Client: How does a nanobody grip a surface where long, charged side chains are mixed with exposed hydrophobic ones? My target is the probable transcription termination protein NusA from a Candidatus Aenigmatarchaeota archaeon.

Target: MTIRLNTEAIRIVALFEQITGVAVKDCITDNDSVYFLVEPKKLGLAIGKGGVTIKTLKKMLGREIKVFEYADTPQGLIKNLIPQAREIKINNDQAEIQVNFKDRAAVIGRGGKNINMVKEFLYRMFKIKDIRLR

Starting nanobody: QVQLVESGGGLVQAGGSLRLSCAASRSIFGASRMGWYRQAPGKQRELVADITWYGSTDYADSVKGRFTIARDNAKNTAYLQMNSLKPEDTAVYYCNAKLVIRPDRNLWGQGTQVTVSS

Computed backbone of the complex, before any changes:
Amino acid sequence: MTIRLNTEAIRIVALFEQITGVAVKDCITDNDSVYFLVEPKKLGLAIGKGGVTIKTLKKMLGREIKVFEYADTPQGLIKNLIPQAREIKINNDQAEIQVNFKDRAAVIGRGGKNINMVKEFLYRMFKIKDIRLR
Amino acid sequence: QVQLVESGGGLVQAGGSLRLSCAASRSIFGASRMGWYRQAPGKQRELVADITWYGSTDYADSVKGRFTIARDNAKNTAYLQMNSLKPEDTAVYYCNAKLVIRPDRNLWGQGTQVTVSS
Repeated sequence: MTIRLNTEAIRIVALFEQITGVAVKDCITDNDSVYFLVEPKKLGLAIGKGGVTIKTLKKMLGREIKVFEYADTPQGLIKNLIPQAREIKINNDQAEIQVNFKDRAAVIGRGGKNINMVKEFLYRMFKIKDIRLR
Repeated sequence: QVQLVESGGGLVQAGGSLRLSCAASRSIFGASRMGWYRQAPGKQRELVADITWYGSTDYADSVKGRFTIARDNAKNTAYLQMNSLKPEDTAVYYCNAKLVIRPDRNLWGQGTQVTVSS
């Protein structure tokens, strides 16, 4: 499978990289949100002091913005995308992720929006097709 | 509850084209994947193509370059454009939707017959 950014995402990534100085590994967009996957250990630079850099980008794009660190293992990426994850088991193209019951709703997000974004990054980066929350 | 309704199957000569549609009976905002599987007589059901909410696609090697999957999230519908059809493509084609909120809950259509004659 080949990961391709559409024209909108290419423009958004270029703007993000110019403003933050941080390289983007991947970008997912929808009508009201933009999600960035950035080089490891660069999250603080991307956010900026007091969140000012992200606030500037939010104004310019008119969308909510979330930024996550890339990791070169499925487990590492899951932990970066879902900080609430406790135990992570990867079996072929499936991931089982333990989260406390109190955190389950936040991990899923309204209408499944958050977990949908998580699944998309994991599929693009590691070909994981299914995620199960325990 | 939510049901998947397939359409567009039928009989076509080799080299021809068909377009399958799969519509959900109500909104499936949580469907992370929609796709098509097929089952020929005496064979196991196999993935043909699927597509994520954000448009990432996966195709069986046997259909790459000939089939194209798309989805319209506003209409809760997936489409499979099948070009350059071969007799080997003859099968019942099943629509599938995987829900993110309940990962053990897959929705399946009843299937639509595609028959490709020589």

Consultant: It has to cover nonpolar patches without stranding the charges beside them. Every structure and outcome here is computed, with effects on binding inferred from modelled complexes rather than measured. Numbering runs sequentially along each chain, with no antibody scheme.

Client: What about F29S with P103E? F29 in CDR1 grazes target G111 and N116, and P103 in CDR3 grazes target I131 and R132.

Consultant: That variant outperforms the start in silico and becomes the current lead. S29 has no steady contact, and E103 only brushes target R132. Opposite charges may help, but these light contacts explain little.

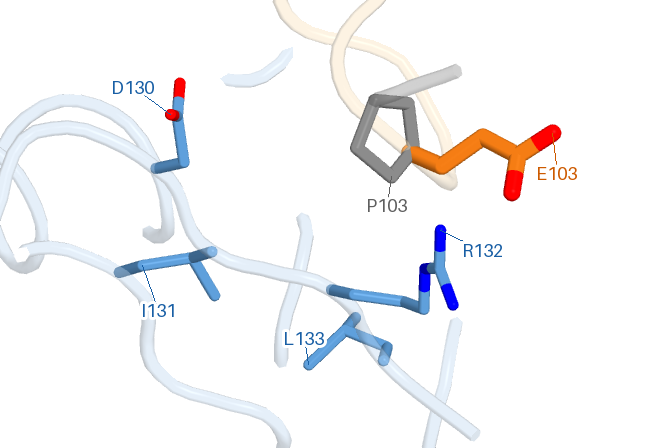
P103E near target I131 and R132, with the old side chain gray, the new one orange and the target blue. The close-ups each come from a single predicted structure, whose polar contacts are dashed; the description keeps to bonds found in a majority of the models.

Client: And D50Y, T57M and D58Y in CDR2? Both aspartates form salt bridges with target K129, while T57 brushes target Y123.

Consultant: A large predicted loss, with no reliable pose. Tyrosine cannot replace a carboxylate's charge, so abandoning that lysine is a likely cause.

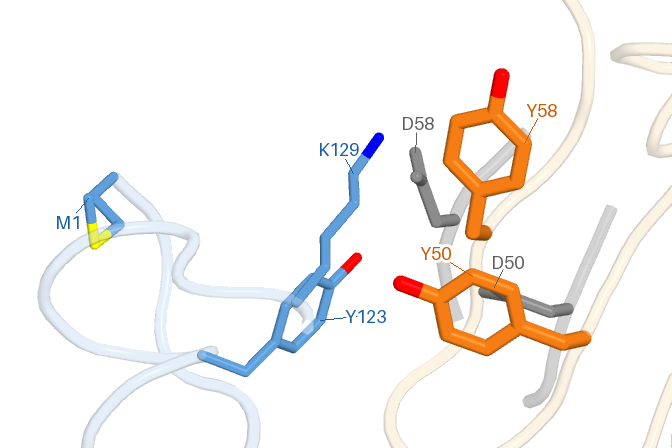
D58Y and D50Y beside target Y123 and K129.

Client: Y54K with S56F? In CDR2, Y54 lies against target I28, N116 and E120. S56 hydrogen-bonds to target E120 and R124 and rests on Y123.

Consultant: The pair is predicted to weaken binding sharply, and the placement becomes uncertain. Losing either the ring's packing or the small hydroxyl's bonds could be responsible.

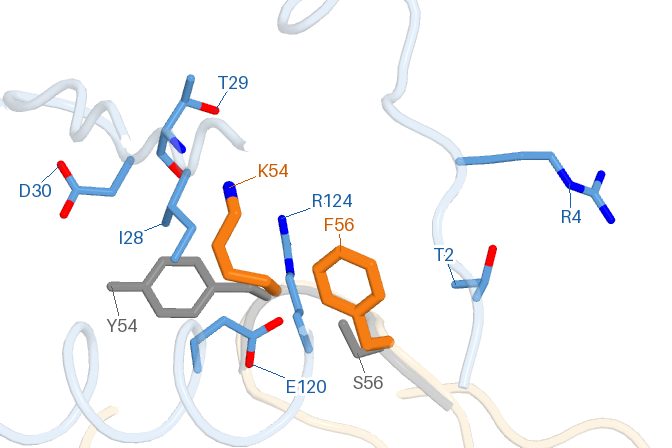
Y54K and S56F, laid onto the earlier pose, near target I28, E120 and R124.

Client: W53F, Y54F and K98Q? Besides Y54's packing, W53 skims target N116, and K98 in CDR3 pairs with target D130.

Consultant: Predicted binding is essentially unchanged, so the lead stays. F54 keeps the same partners, suggesting that the ring matters more than its hydroxyl. F53 makes no steady contact, Q98 grazes target K119 and K129, and binder G30 gains a backbone hydrogen bond to target N116.

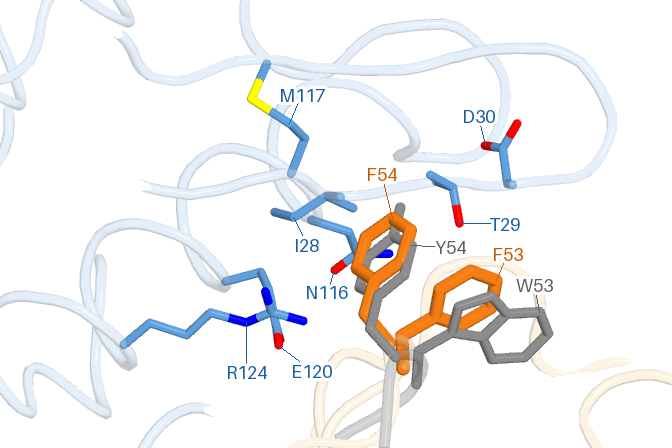
Y54F and W53F near target I28, N116 and E120.

Client: K98R with D104M? K98 has that salt bridge, and binder D104 pairs with target K119 while sitting near the like-charged D130.

Consultant: This variant badly underperforms in silico, without a dependable pose. Arginine keeps the positive charge, and glutamine there came at no net cost, so suspicion falls on removing the aspartate.

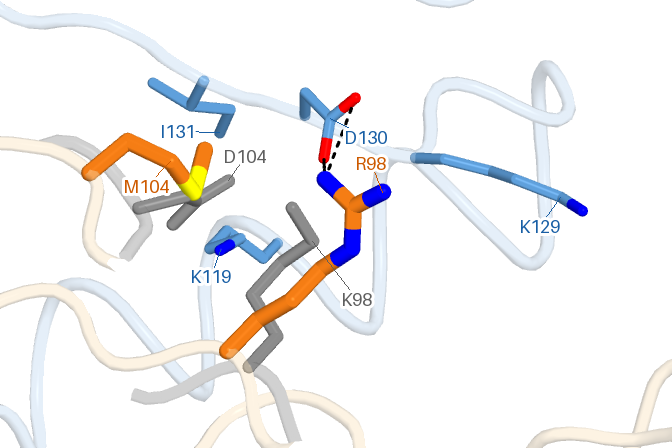
D104M and K98R near target K119 and D130.

Client: G30N and T52N? Binder G30 lightly touches target G111 and N116, and T52 hydrogen-bonds to target E120.

Consultant: They are expected to hurt greatly, and no convincing complex emerges. Asparagine may crowd the glycine's space or miss the threonine's hydrogen-bond geometry.

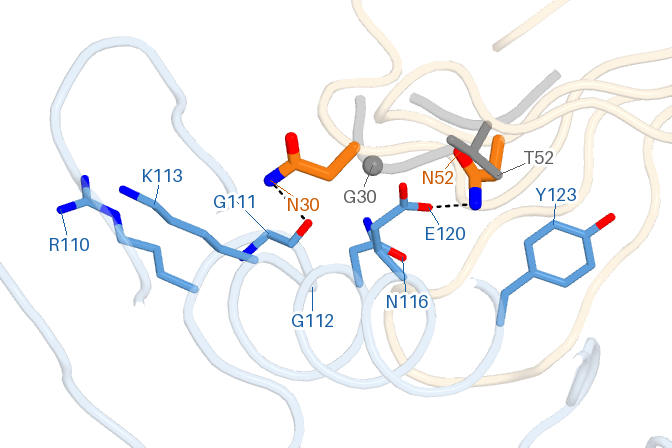
T52N and G30N near target G111, N116 and E120.

Client: V100F with R102G in CDR3? V100 sits against target G112 and I115. R102 leans on target I108, close to the positive R104.

Consultant: A large predicted gain makes this the current lead. F100 reaches target I108, I115, I131 and L133, G102 forms a backbone-to-backbone hydrogen bond with L133, and binder G30 bonds to target N116. The ring plausibly fills a hydrophobic patch while glycine removes repulsion and lets the loop approach, though their shares cannot be separated.

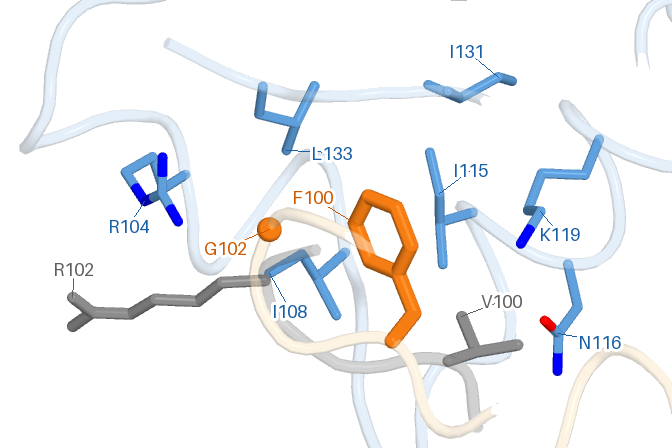
V100F and R102G among target R104, I108, I115, I131 and L133.

Client: R33K and F100N? R33 in CDR1 packs against target Y123 and K129, despite sharing the lysine's charge, and F100 covers that hydrophobic patch.

Consultant: They are expected to reduce affinity severely, with no trustworthy pose. A polar amide is probably poor cover for isoleucine and leucine, although R33K may contribute.

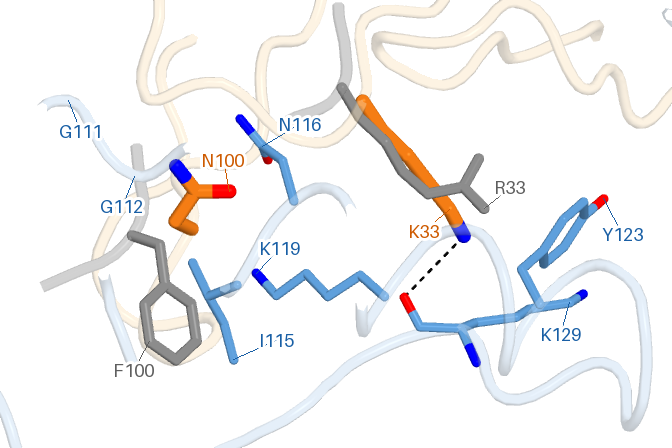
F100N and R33K near target I115, Y123 and K129.

Client: Y54V with D58L? Y54 still rests on target I28, N116 and E120, and D58 pairs with target K129.

Consultant: The variant falls far behind in silico and finds no settled position. Valine lacks the ring's reach and leucine cannot form a salt bridge, so either could be costly.

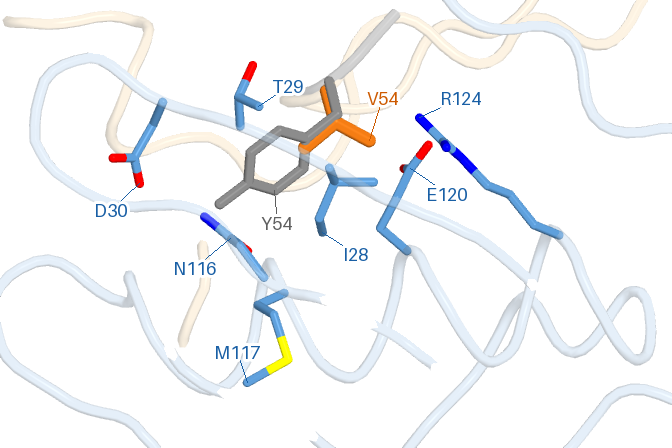
Y54V, laid onto the earlier pose, near target I28, N116 and E120.

Client: R33K with W53L? R33 lies against target Y123 and K129, while W53 has no steady contact in this lead.

Consultant: The predicted loss is large, and the pose is unreliable. Arginine's flat guanidinium may pack in a way that lysine cannot, or an aromatic residue at 53 may support the loop.

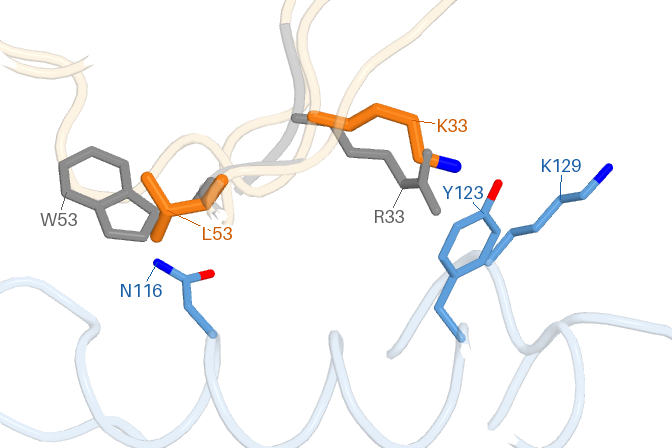
R33K and W53L near target N116, Y123 and K129.

Client: G30F, D50N and F100L? G30's backbone bonds to target N116, D50 pairs with target K129, and F100 occupies the hydrophobic patch.

Consultant: Together they are predicted to weaken binding greatly, leaving no credible pose. Added bulk at 30, lost charge at 50 and a smaller side chain at 100 are all plausible causes.

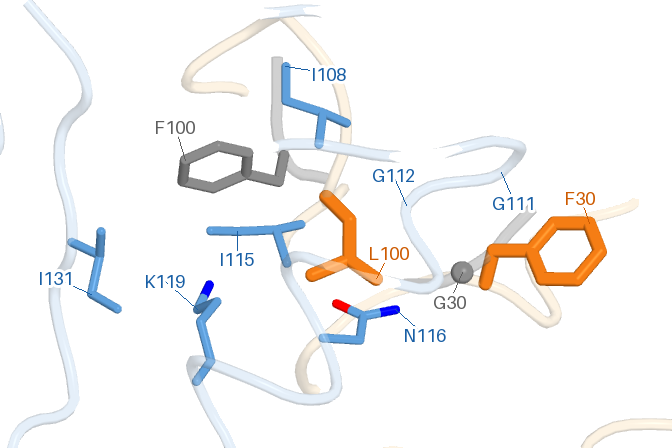
F100L and G30F, laid onto the earlier pose, near target I108, I115 and N116.

Client: S32N, I101R and N106D? S32 hydrogen-bonds to and packs against target K119, I101's backbone bonds to target R104, and N106 has no steady partner.

Consultant: These are expected to enhance affinity and give us a new current lead. N32 keeps only the packing, R101 just grazes target R104, and D106 makes no lasting contact. G30 also loses its bond to target N116, and F100 its contact with target I131. The contacts do not explain the gain.

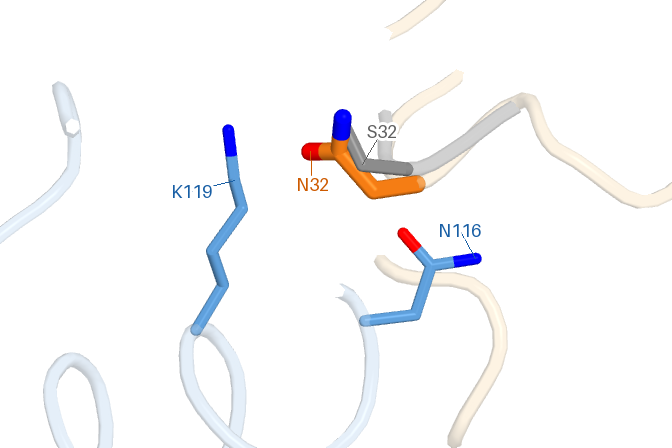
S32N beside target N116 and K119.

Client: S29D with R101K? S29 brushes target G111 and N116, and R101 brushes target R104.

Consultant: It is a draw in silico, so neither edit is kept. D29 grazes target G111 and K101 grazes target R104, which suggests that both positions are peripheral.

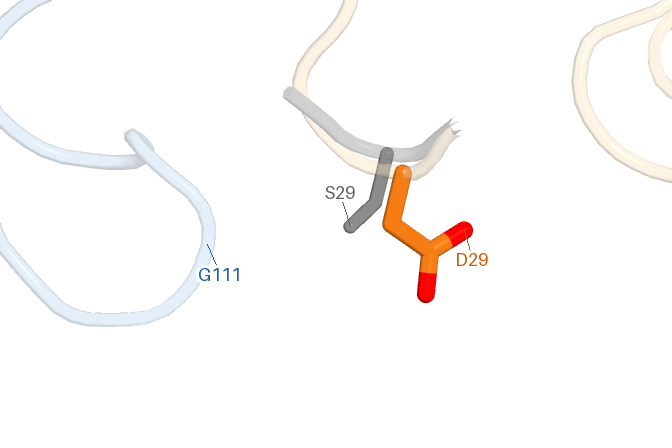
S29D near target G111.

Client: F100Y with D104S? F100 now covers target I108, I115 and L133, and binder D104 pairs with target K119.

Consultant: They are expected to hurt considerably. Y100 retains only target I115, and S104 hydrogen-bonds to target D130 with the salt bridge gone. G102's bond to target L133 and E103's packing on target R132 also disappear. A hydroxyl unsuited to the patch, the lost charge, or both may dislodge the loop.

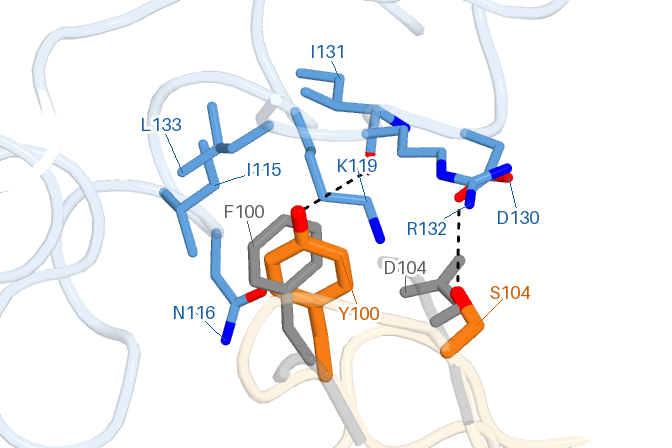
F100Y and D104S near target I115, K119, D130 and L133.

Client: R33K, T57N and F100T? R33 rests on target K129, T57 skims target Y123, and F100 sits in its patch.

Consultant: This variant underperforms by a wide margin in silico, with no clear placement. Threonine is probably too small and polar for the patch, but the other edits cloud the blame.

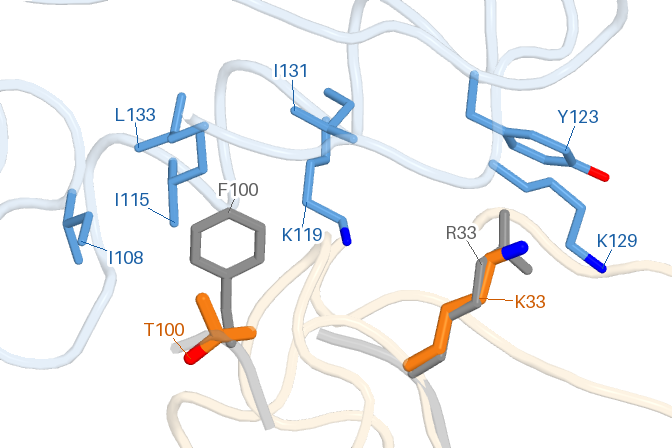
F100T and R33K, laid onto the earlier pose, near target I108, I115, K129 and L133.

Client: G30H, N32E and R33Y in CDR1? G30 grazes target G111 and N116, N32 packs on target K119, and R33 on target K129.

Consultant: Predicted binding weakens drastically, and the pose is unresolved. Glutamate near a lysine looks attractive, but any benefit may be outweighed by crowding at 30 or by losing the arginine.

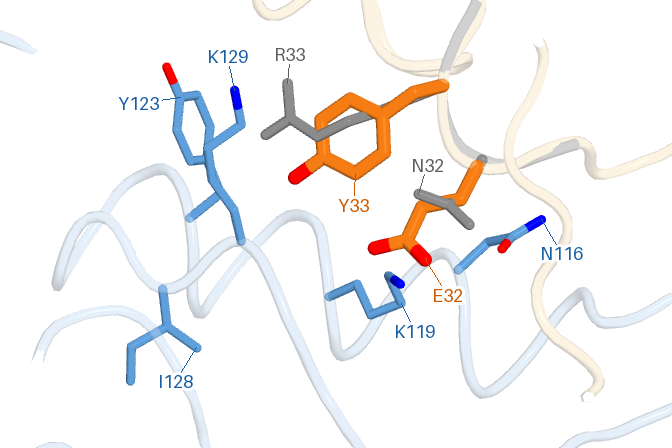
R33Y and N32E, laid onto the earlier pose, near target K119, Y123 and K129.

Client: G30R with S56P? G30 has those light contacts, while S56 hydrogen-bonds to target E120 and rests on Y123.

Consultant: A heavy predicted loss, with no dependable complex. Proline removes the hydroxyl and constrains the backbone, and arginine may not fit where glycine does.

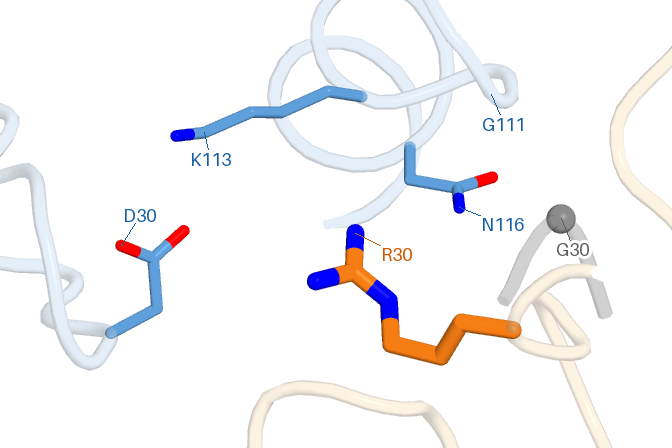
G30R, laid onto the earlier pose, near target G111, K113 and N116.

Client: Which design comes out best overall?

Consultant: The one carrying F29S, S32N, V100F, I101R, R102G, P103E and N106D. It far outperforms the start in silico, with a confidently modelled interface.

Final nanobody: QVQLVESGGGLVQAGGSLRLSCAASRSISGANRMGWYRQAPGKQRELVADITWYGSTDYADSVKGRFTIARDNAKNTAYLQMNSLKPEDTAVYYCNAKLFRGEDRDLWGQGTQVTVSS

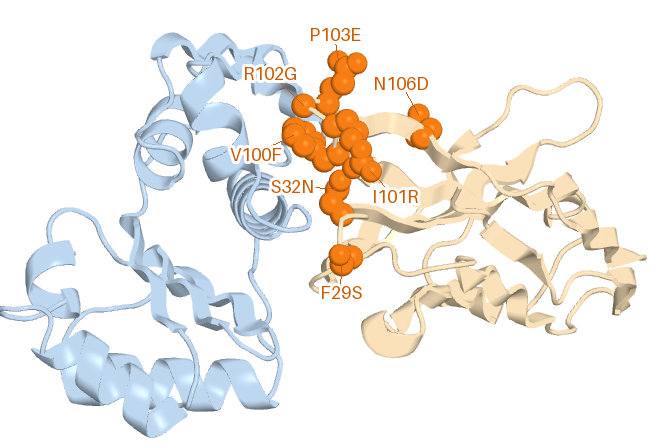
The whole final complex, with the target pale blue, the binder pale orange and the changed side chains as orange spheres.

Client: So what does this target want from a binder?

Consultant: The predictions favor phenylalanine at binder position 100, against target I108, I115 and L133, with glycine at 102 bonding to L133's backbone. They favor carboxylates at binder 50 and 58 for target K129, and at 104 for target K119. Around target E120, they favor small hydroxyl side chains at binder 52 and 56, plus an aromatic ring at 54 that also reaches target I28.

Avoid smaller or more polar residues at 100 and neutralizing those aspartates, and be wary of replacing binder G30 or R33. Every variant that does so shows a large predicted loss, although each carries several edits, so no single edit is proven responsible.